Side-chain substitutions in a minibinder against a Peptidase M15A domain protein

A binder at this site must cover exposed nonpolar side chains while accommodating the glutamines and backbone groups among them, which give up hydrogen bonds to water when buried. The surface, part helix and part loop, belongs to a Peptidase M15A C-terminal domain-containing protein from Prevotellaceae.

The target sequence, which may be one domain of the protein, is: MKTIFDATMRLSEHFTLGEMCYSATAEAKKIPNIPLKQHITAMQNLCERCLEPVRCQLGLPIKVNSGYRCQLLNQMVGGVPTSQHLKGEAADITIPRSHRPFGHPTDEQAARLLLKYAEQYADFDQLILEHRGNSWWVHISCRIDFRKNRKQVLKM

The starting design, a 68-residue minibinder, is: MSPRGSLTPDSPGYPSALRRARRVAREVSDDPVEQAAIVRALLQQAGEFLEQGEVDSADEFFDRYLPE

Co-folded model of the target and the binder:
């Protein structure tokens, strides 16, 4: 039996397959979140066109809270059936608390800083400032056919 | 019409896949509405893995990723 999933596989200079498939919900509910080859290709594209340029210009590490979601995981987190996470095209990202610059210690301040850099330096399809209570993050996506990226910025 | 790639009643091994998906759904949730949604999600996922050649059968999908 063969599996193509190797969590240590580098999708780009600073991002691994393991961290792009990580989900706290998947860990808690013991859901295996396994991508197909086309999802891995989409994740590589997202890393190269969005996450790496933002990380480079920001000069800080980026934490991926949720990247690829398999069908079961997307259902369990209440994701929509058309979610770009299902395609490996999207990630929910933050700046790790331990690396936040002075003046941006809160989730909201860090997410807004991340949004600013992503809007300027990423080749994104959607860029959404999202929150739930005091938890804030940035949703960023990039289509595999990046020429069709909408460059849409939303605050929710 | 069913989502592209999803297992349907006409798919080989559908009765076994449906039974296995229902077992997983019951282990994860007590809510019948949520259970039905989970079953649909699992049939979609198994179908996609089968279509892409990652597994040779729906039973292999469950054996490998969601064993009993």
């Amino acid at each position: 039996m063969k599996t193509i999933f190797d969590a240590t596989m580098r999708l780009s200079e600073h991002f691994t397959l393991g961290e792009m498939c990580y989900s706290a919900t998947a860990e808690a509910k013991k859901i295996p979140n396994i991508p197909l080859k086309q999802h891995i290709t989409a994740m590589q594209n997202l890393c190269e066109r969005c996450l790496e340029p933002v990380r480079c210009q920001l000069g800080l590490p980026i934490k991926v809270n949720s990247g690829y979601r398999c069908q079961l995981l997307n259902q369990m987190v209440g994701g929509v059936p058309t979610s770009q996470h299902l395609k490996g095209e999207a990630a929910d990202i933050t700046i790790p608390r331990s690396h936040r610059p002075f003046g941006h210690p809160t989730d909201e301040q860090a997410a807004r800083l991340l949004l600013k850099y992503a809007e300027q330096y990423a080749d994104f399809d959607q860029l959404i400032l999202e929150h739930r209570g005091n938890s804030w993050w940035v949703h960023i996506s990039c289509r595999i056919d990046f020429r069709k990226n909408r460059k849409q910025v939303l605050k929710m | 019409m069913s989502p592209r790639g999803s297992l349907t009643p006409d798919s080989p091994g559908y009765p076994s896949a449906l039974r296995r998906a229902r077992r997983v759904a019951r282990e994860v949730s007590d809510d019948p509405v949520e259970q039905a949604a989970i079953v649909r999600a699992l049939l979609q996922q198994a179908g996609e893995f089968l279509e892409q050649g990652e597994v040779d059968s729906a039973d292999e999908f469950f054996d490998r990723y969601l064993p009993e």

All structures here are computer models, and the effects on binding are predicted from them, not measured.

In the starting model, the binder's second helix supplies most of the interface. Its earlier turns meet Gln71, Leu72, Gln75 and Met76 on a target helix, and its later turns reach Ile34 and Leu36 in a target loop. Binder Val28, in the first helix, touches target Met76, while binder Tyr65 and Leu66 rest against target Ile34 and Pro32, respectively.

Q45I, in the second helix, ranks worse than the starting design. Binder Gln45 lies against target Cys70 and Gln71, but the isoleucine variant cannot be placed reliably on the target, so its contacts are unknown. A nonpolar side chain that branches next to the backbone may suit this spot poorly.

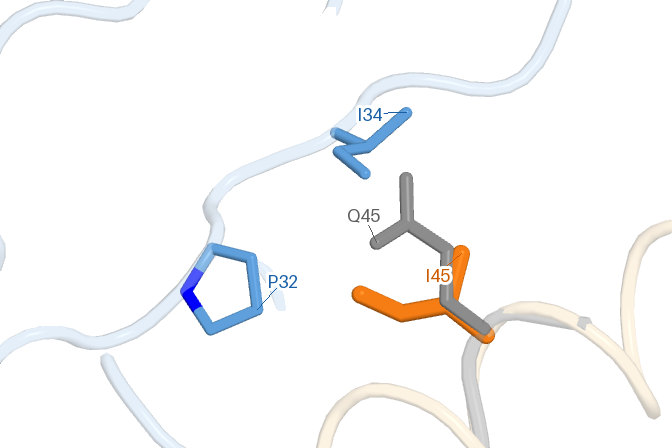
Q45I near target Pro32 and Ile34, with the old binder laid onto the new pose, the old side chain gray, the new one orange and target residues blue. Only one of the repeated predictions is pictured each time, with dashes for its possible hydrogen bonds; the text goes by what most predictions agree on, which may be fewer bonds.

E48Y also gives a poorer predicted binder than the start. Binder Glu48, in the second helix, forms a hydrogen bond with target Gln71. Replacing its carboxylate with a bulky ring may forfeit that bond, although the variant's binding geometry is too uncertain to confirm this.

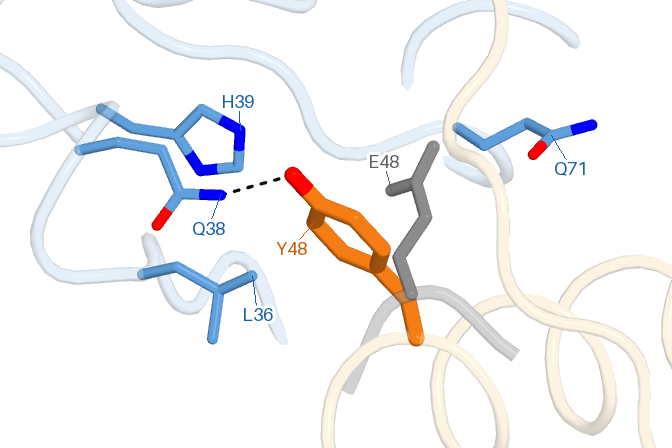
E48Y with target Leu36, Gln38, His39 and Gln71.

With Q44S, predicted affinity is essentially unchanged. Binder Gln44, in the second helix, leans on target Gln71, which the shorter serine hardly reaches. Elsewhere, binder Ala41 gains contact with target Leu72 and binder Gln45 hydrogen-bonds to the backbone of target Pro32, while binder Val28, Ala37 and Glu54 lose their contacts. These changes may offset one another, and the starting design is retained.

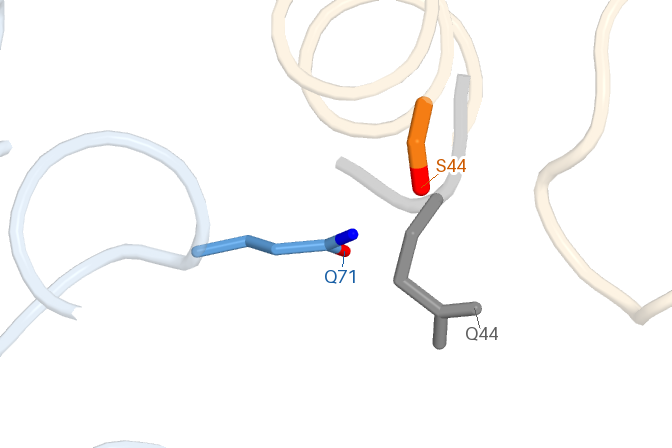
Q44S beside target Gln71.

Q52A ranks far better than the start and becomes the best design so far. Binder Gln52, late in the second helix, touches target Leu36 and Gln38, whereas alanine keeps only the Leu36 contact. Binder Glu54 now meets target Lys2, though binder Arg64 also brings a like charge near that lysine. A methyl group plausibly suits the leucine without the cost of burying an amide, and alanine favors helices, but the contacts alone do not explain so large a gain.

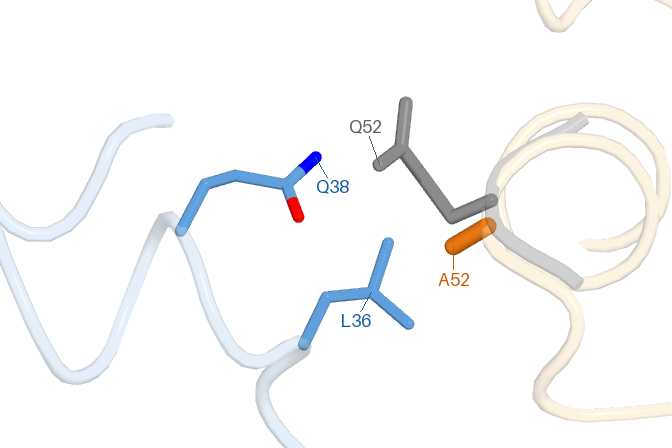
Q52A with target Leu36 and Gln38.

F49N, made on the Q52A design, is predicted to impair binding severely. The ring of binder Phe49 extends from the second helix across target Ile34 and Leu36. Asparagine leaves Ile34 and only grazes Leu36, and a salt bridge between binder Asp56 and target Lys2 disappears. A small polar amide is probably a poor cover for these hydrophobic side chains.

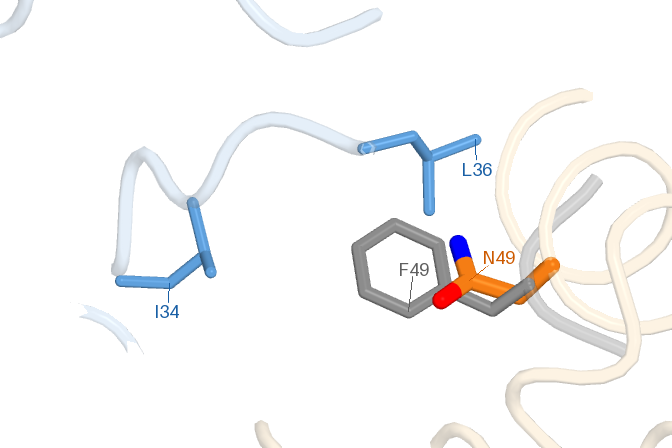
F49N with target Ile34 and Leu36.

Q44L increases predicted affinity, making Q44L/Q52A the best design so far. Both glutamine and leucine lie against target Gln71, so no new partner accounts for the gain. Leucine may fit the methylene portion of Gln71 more closely, and its preference for helices may steady this part of the binder.

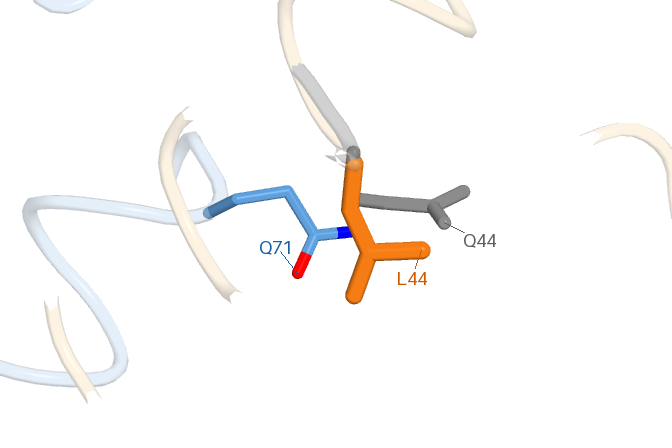
Q44L beside target Gln71.

The modelled interface improves with Q45D, which is carried forward in Q44L/Q45D/Q52A. Where glutamine simply rests against target Cys70 and Gln71, aspartate forms hydrogen bonds to the backbone of Gln71 and Leu72 and still touches Gln71. These residues begin a target helix, where backbone NH groups typically lack partners and welcome a short, negatively charged acceptor. This probably outweighs the loss of a hydrogen bond between binder Glu54 and target Thr3.

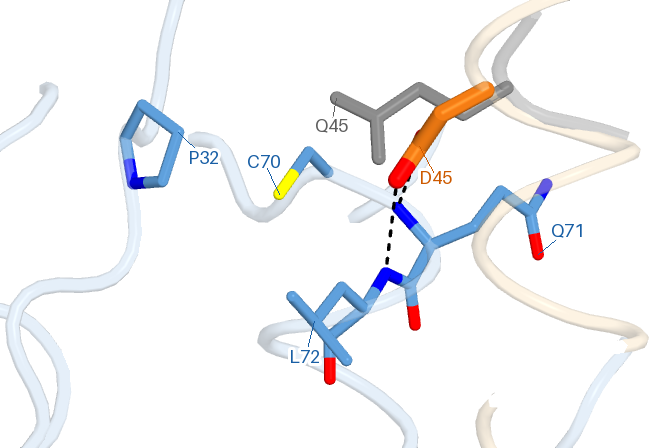
Q45D with target Pro32, Cys70, Gln71 and Leu72.

A37M ranks about level with the best design so far and is not kept. Alanine and methionine at this second-helix position both contact target Gln75, and binder Asp45 picks up a contact with target Cys70. The longer side chain finds no additional partner, which may be why it brings no clear benefit.

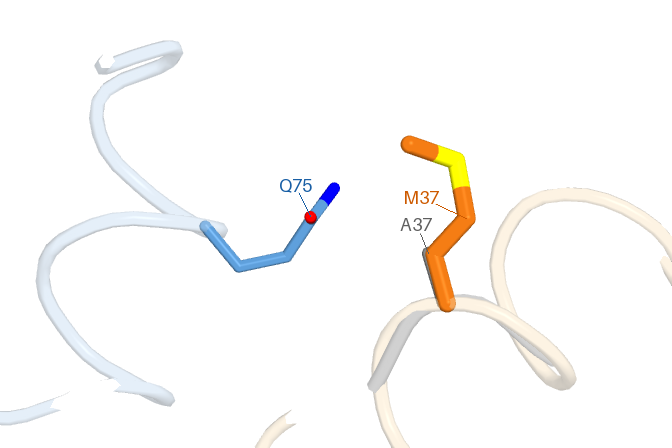
A37M beside target Gln75.

L44F sharply decreases predicted affinity. Phenylalanine touches target Gln71 as leucine does, and binder Ala41 even gains contact with target Leu72, so the contacts do not explain the drop. One possibility is that the large, rigid ring fits less comfortably beside Gln71. Leucine stays.

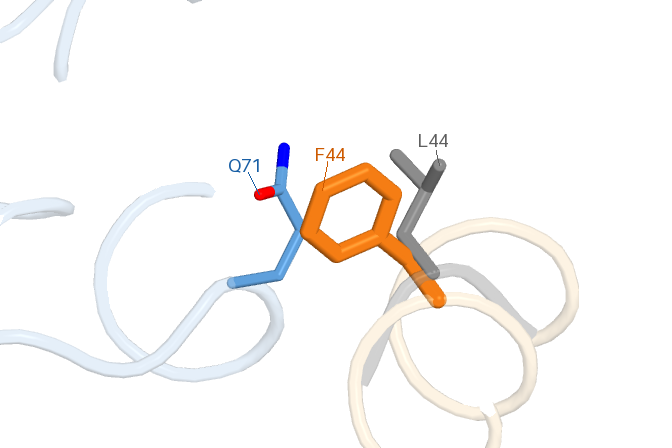
L44F beside target Gln71.

With D45T, the modelled interface deteriorates greatly. Threonine loses aspartate's hydrogen bonds to the backbone of target Gln71 and Leu72 and makes only marginal contact with Gln71. Binder Val28 also parts from target Met76. New hydrogen bonds from binder Glu54 to target Thr3, and contact between binder Ala41 and target Leu72, do not compensate. Like isoleucine, threonine is uncharged and branches close to the backbone, which may make both poor partners for the start of the target helix.

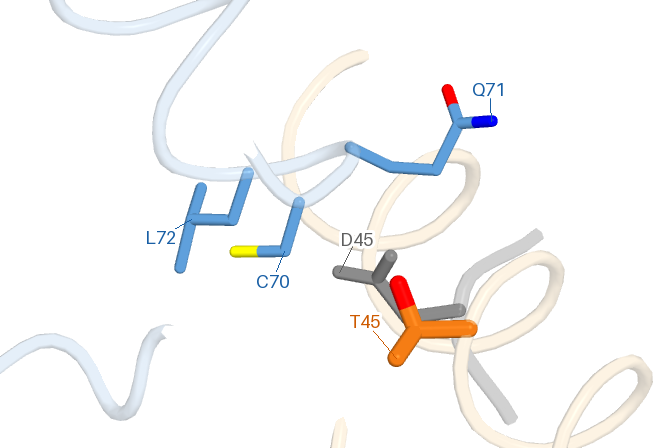
D45T with target Cys70, Gln71 and Leu72.

F49L is a much poorer predicted binder than the best design so far. Leucine preserves the contact with target Leu36 but loses the one with target Ile34. Since the side chain is still nonpolar, hydrophobicity alone appears insufficient, and the breadth of the phenyl ring may be needed to span both residues.

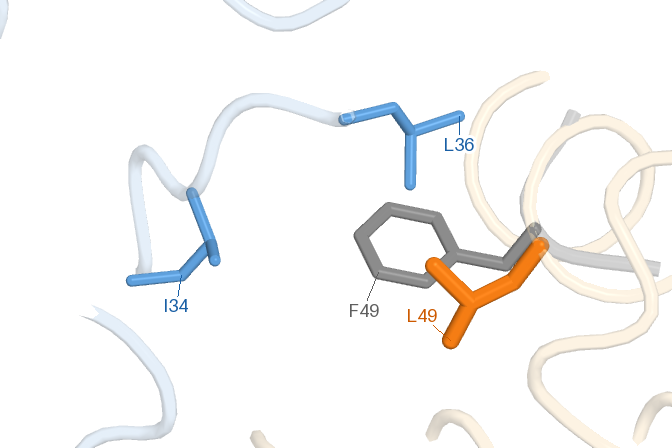
F49L with target Ile34 and Leu36.

L44V ranks worse and is set aside. Valine remains against target Gln71, so the contact partner is unchanged. Its shorter reach and lower helix propensity are possible causes. Taken with the glutamine, serine and phenylalanine variants, this suggests that binder position 44 favors an aliphatic side chain of leucine's size and shape.

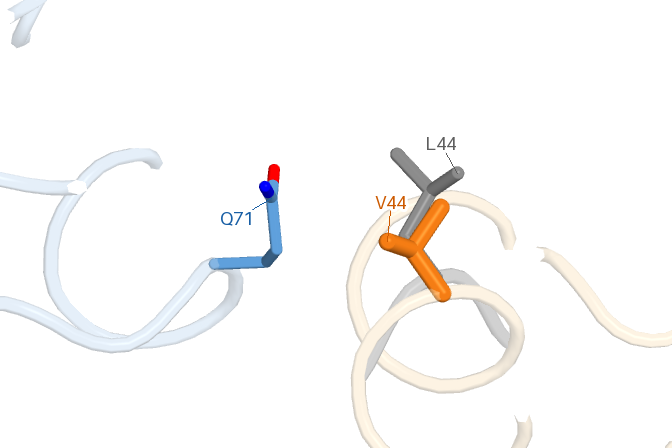
L44V beside target Gln71.

Predicted affinity decreases steeply with A41T. Binder Ala41 sits on the contact face of the second helix against target Gln71, and the threonine variant yields no dependable bound arrangement. There may be little room for more than a methyl group here, though that inference rests on the alanine model alone.

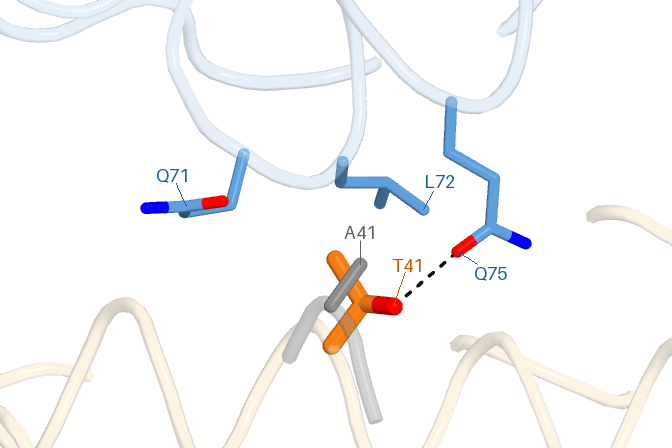
A41T with target Gln71, Leu72 and Gln75.

E68D leaves the ranking about where it was and is not carried forward. This residue lies in the loop at the binder's C-terminus, where neither glutamate nor aspartate makes a persistent contact with the target. Shortening it while keeping its charge would be expected to matter little.

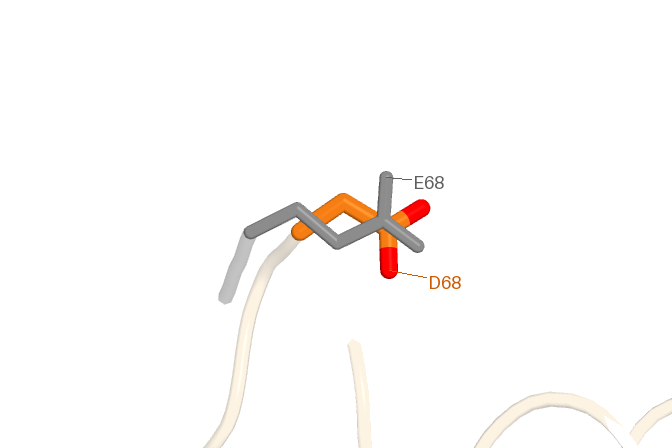
E68D, with no target residue close enough to be drawn.

E54L is predicted to impair binding strongly. Binder Glu54, in the loop after the second helix, lies against target Leu36, whereas leucine scarcely meets it. Binder Ile38 also loses contact with target Leu72. Glutamate may serve better because its methylene groups can touch Leu36 while its carboxylate stays available to water or nearby polar groups.

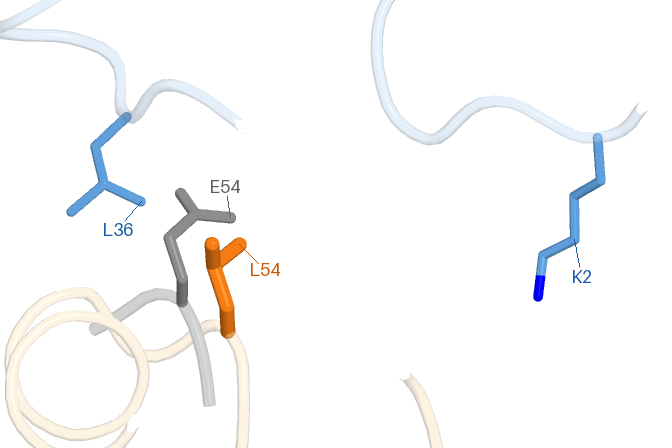
E54L with target Lys2 and Leu36.

F49I ranks far worse than the best design so far. Isoleucine loses target Ile34 and only brushes target Leu36, which gains a contact with binder Glu48 but loses the one with binder Glu54. Asparagine, leucine and isoleucine all give up Ile34, supporting the inference that phenylalanine matters because it bridges the two loop residues.

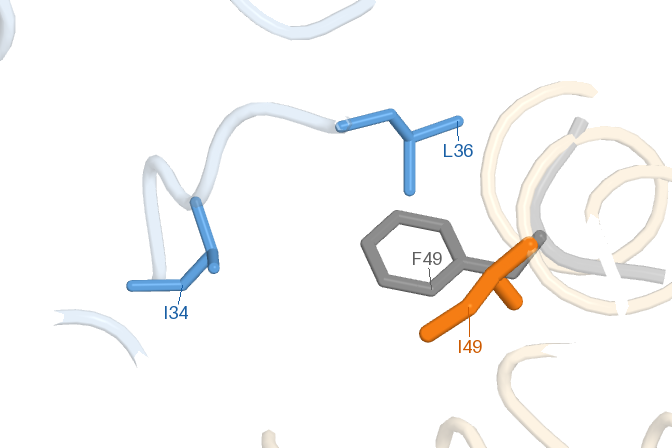
F49I with target Ile34 and Leu36.

V28L gives a better predicted binder and joins Q44L/Q45D/Q52A in the best design so far. From the first helix, valine reaches only target Met76, while leucine contacts both Met76 and Leu72. The extra carbon probably lets the binder cover more of this hydrophobic patch, alongside its own Ile38 and Leu42.

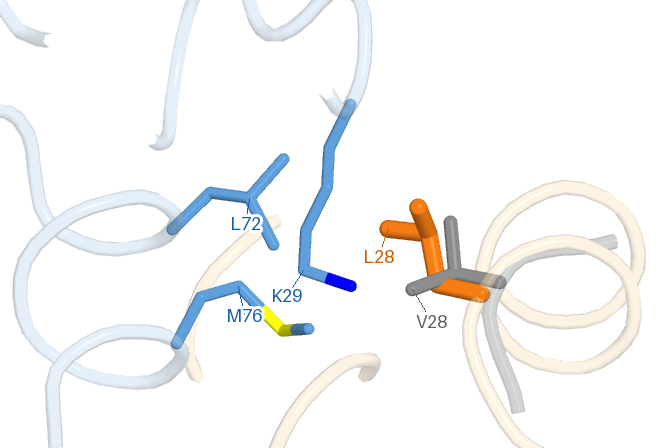
V28L with target Lys29, Leu72 and Met76.

The modelled interface deteriorates with L28W, so leucine is retained. Tryptophan keeps target Leu72 and Met76 and adds target Ile31. Elsewhere, binder Glu54 gains hydrogen bonds to target Thr3, but binder Tyr65 loses contact with target Ile4. The bulky indole may shift the binder enough to spoil the fit at a distance, although the contacts do not settle the cause.

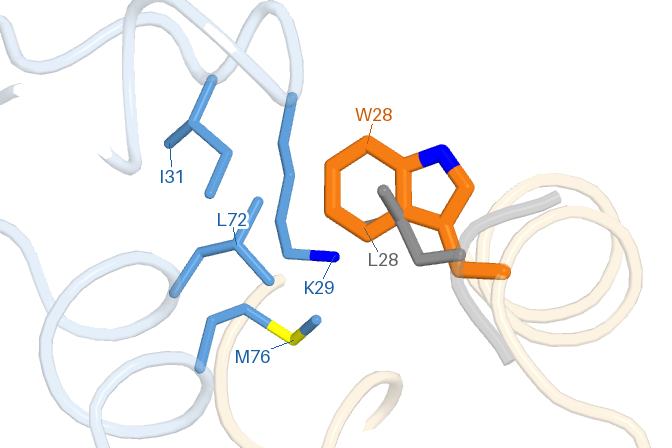
L28W with target Lys29, Ile31, Leu72 and Met76.

The best design overall is V28L/Q44L/Q45D/Q52A, which ranks far better than the start and has a confidently modelled interface. Its sequence is: MSPRGSLTPDSPGYPSALRRARRVARELSDDPVEQAAIVRALLLDAGEFLEAGEVDSADEFFDRYLPE

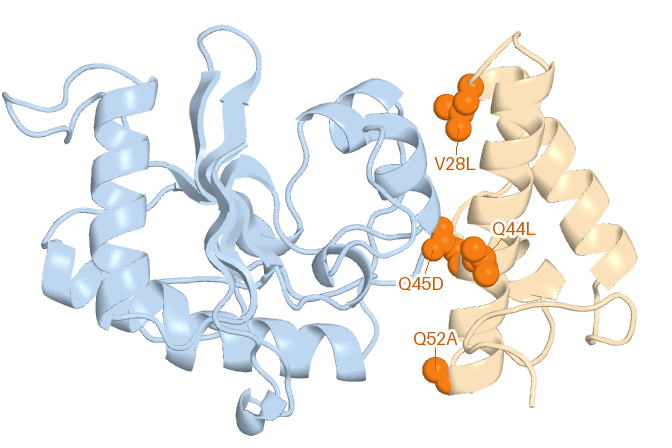
The whole final complex, with the target pale blue, the binder pale orange and the side chains that differ from the start as orange spheres.

The predictions favor a binder that covers two hydrophobic patches and engages the target backbone between them. On the target helix, Leu72 and Met76 are covered by aliphatic side chains at binder positions 28, 38 and 42, with leucine preferred to valine or tryptophan at 28. At the start of that helix, the backbone of target Gln71 and Leu72 is best matched by binder Asp45, supported by a small Ala41 and a medium-sized, nonpolar Leu44. On the target loop, Ile34 and Leu36 favor the aromatic ring of binder Phe49, with a compact Ala52 and a polar Glu54 beside Leu36. Binder Tyr65 and Leu66 extend the interface over target Pro32, although, like Ile38 and Leu42, they are not varied here.

The predictions disfavor isoleucine or threonine at binder position 45, threonine at 41, phenylalanine or valine in place of Leu44, smaller nonaromatic residues at 49, and the replacement of Glu48 by tyrosine or Glu54 by leucine. The substitutions tried at 37 and 68 make little difference. Across the site, predicted binding appears to depend more on matching each side chain's size and polarity to its surroundings than on adding bulk or hydrophobicity.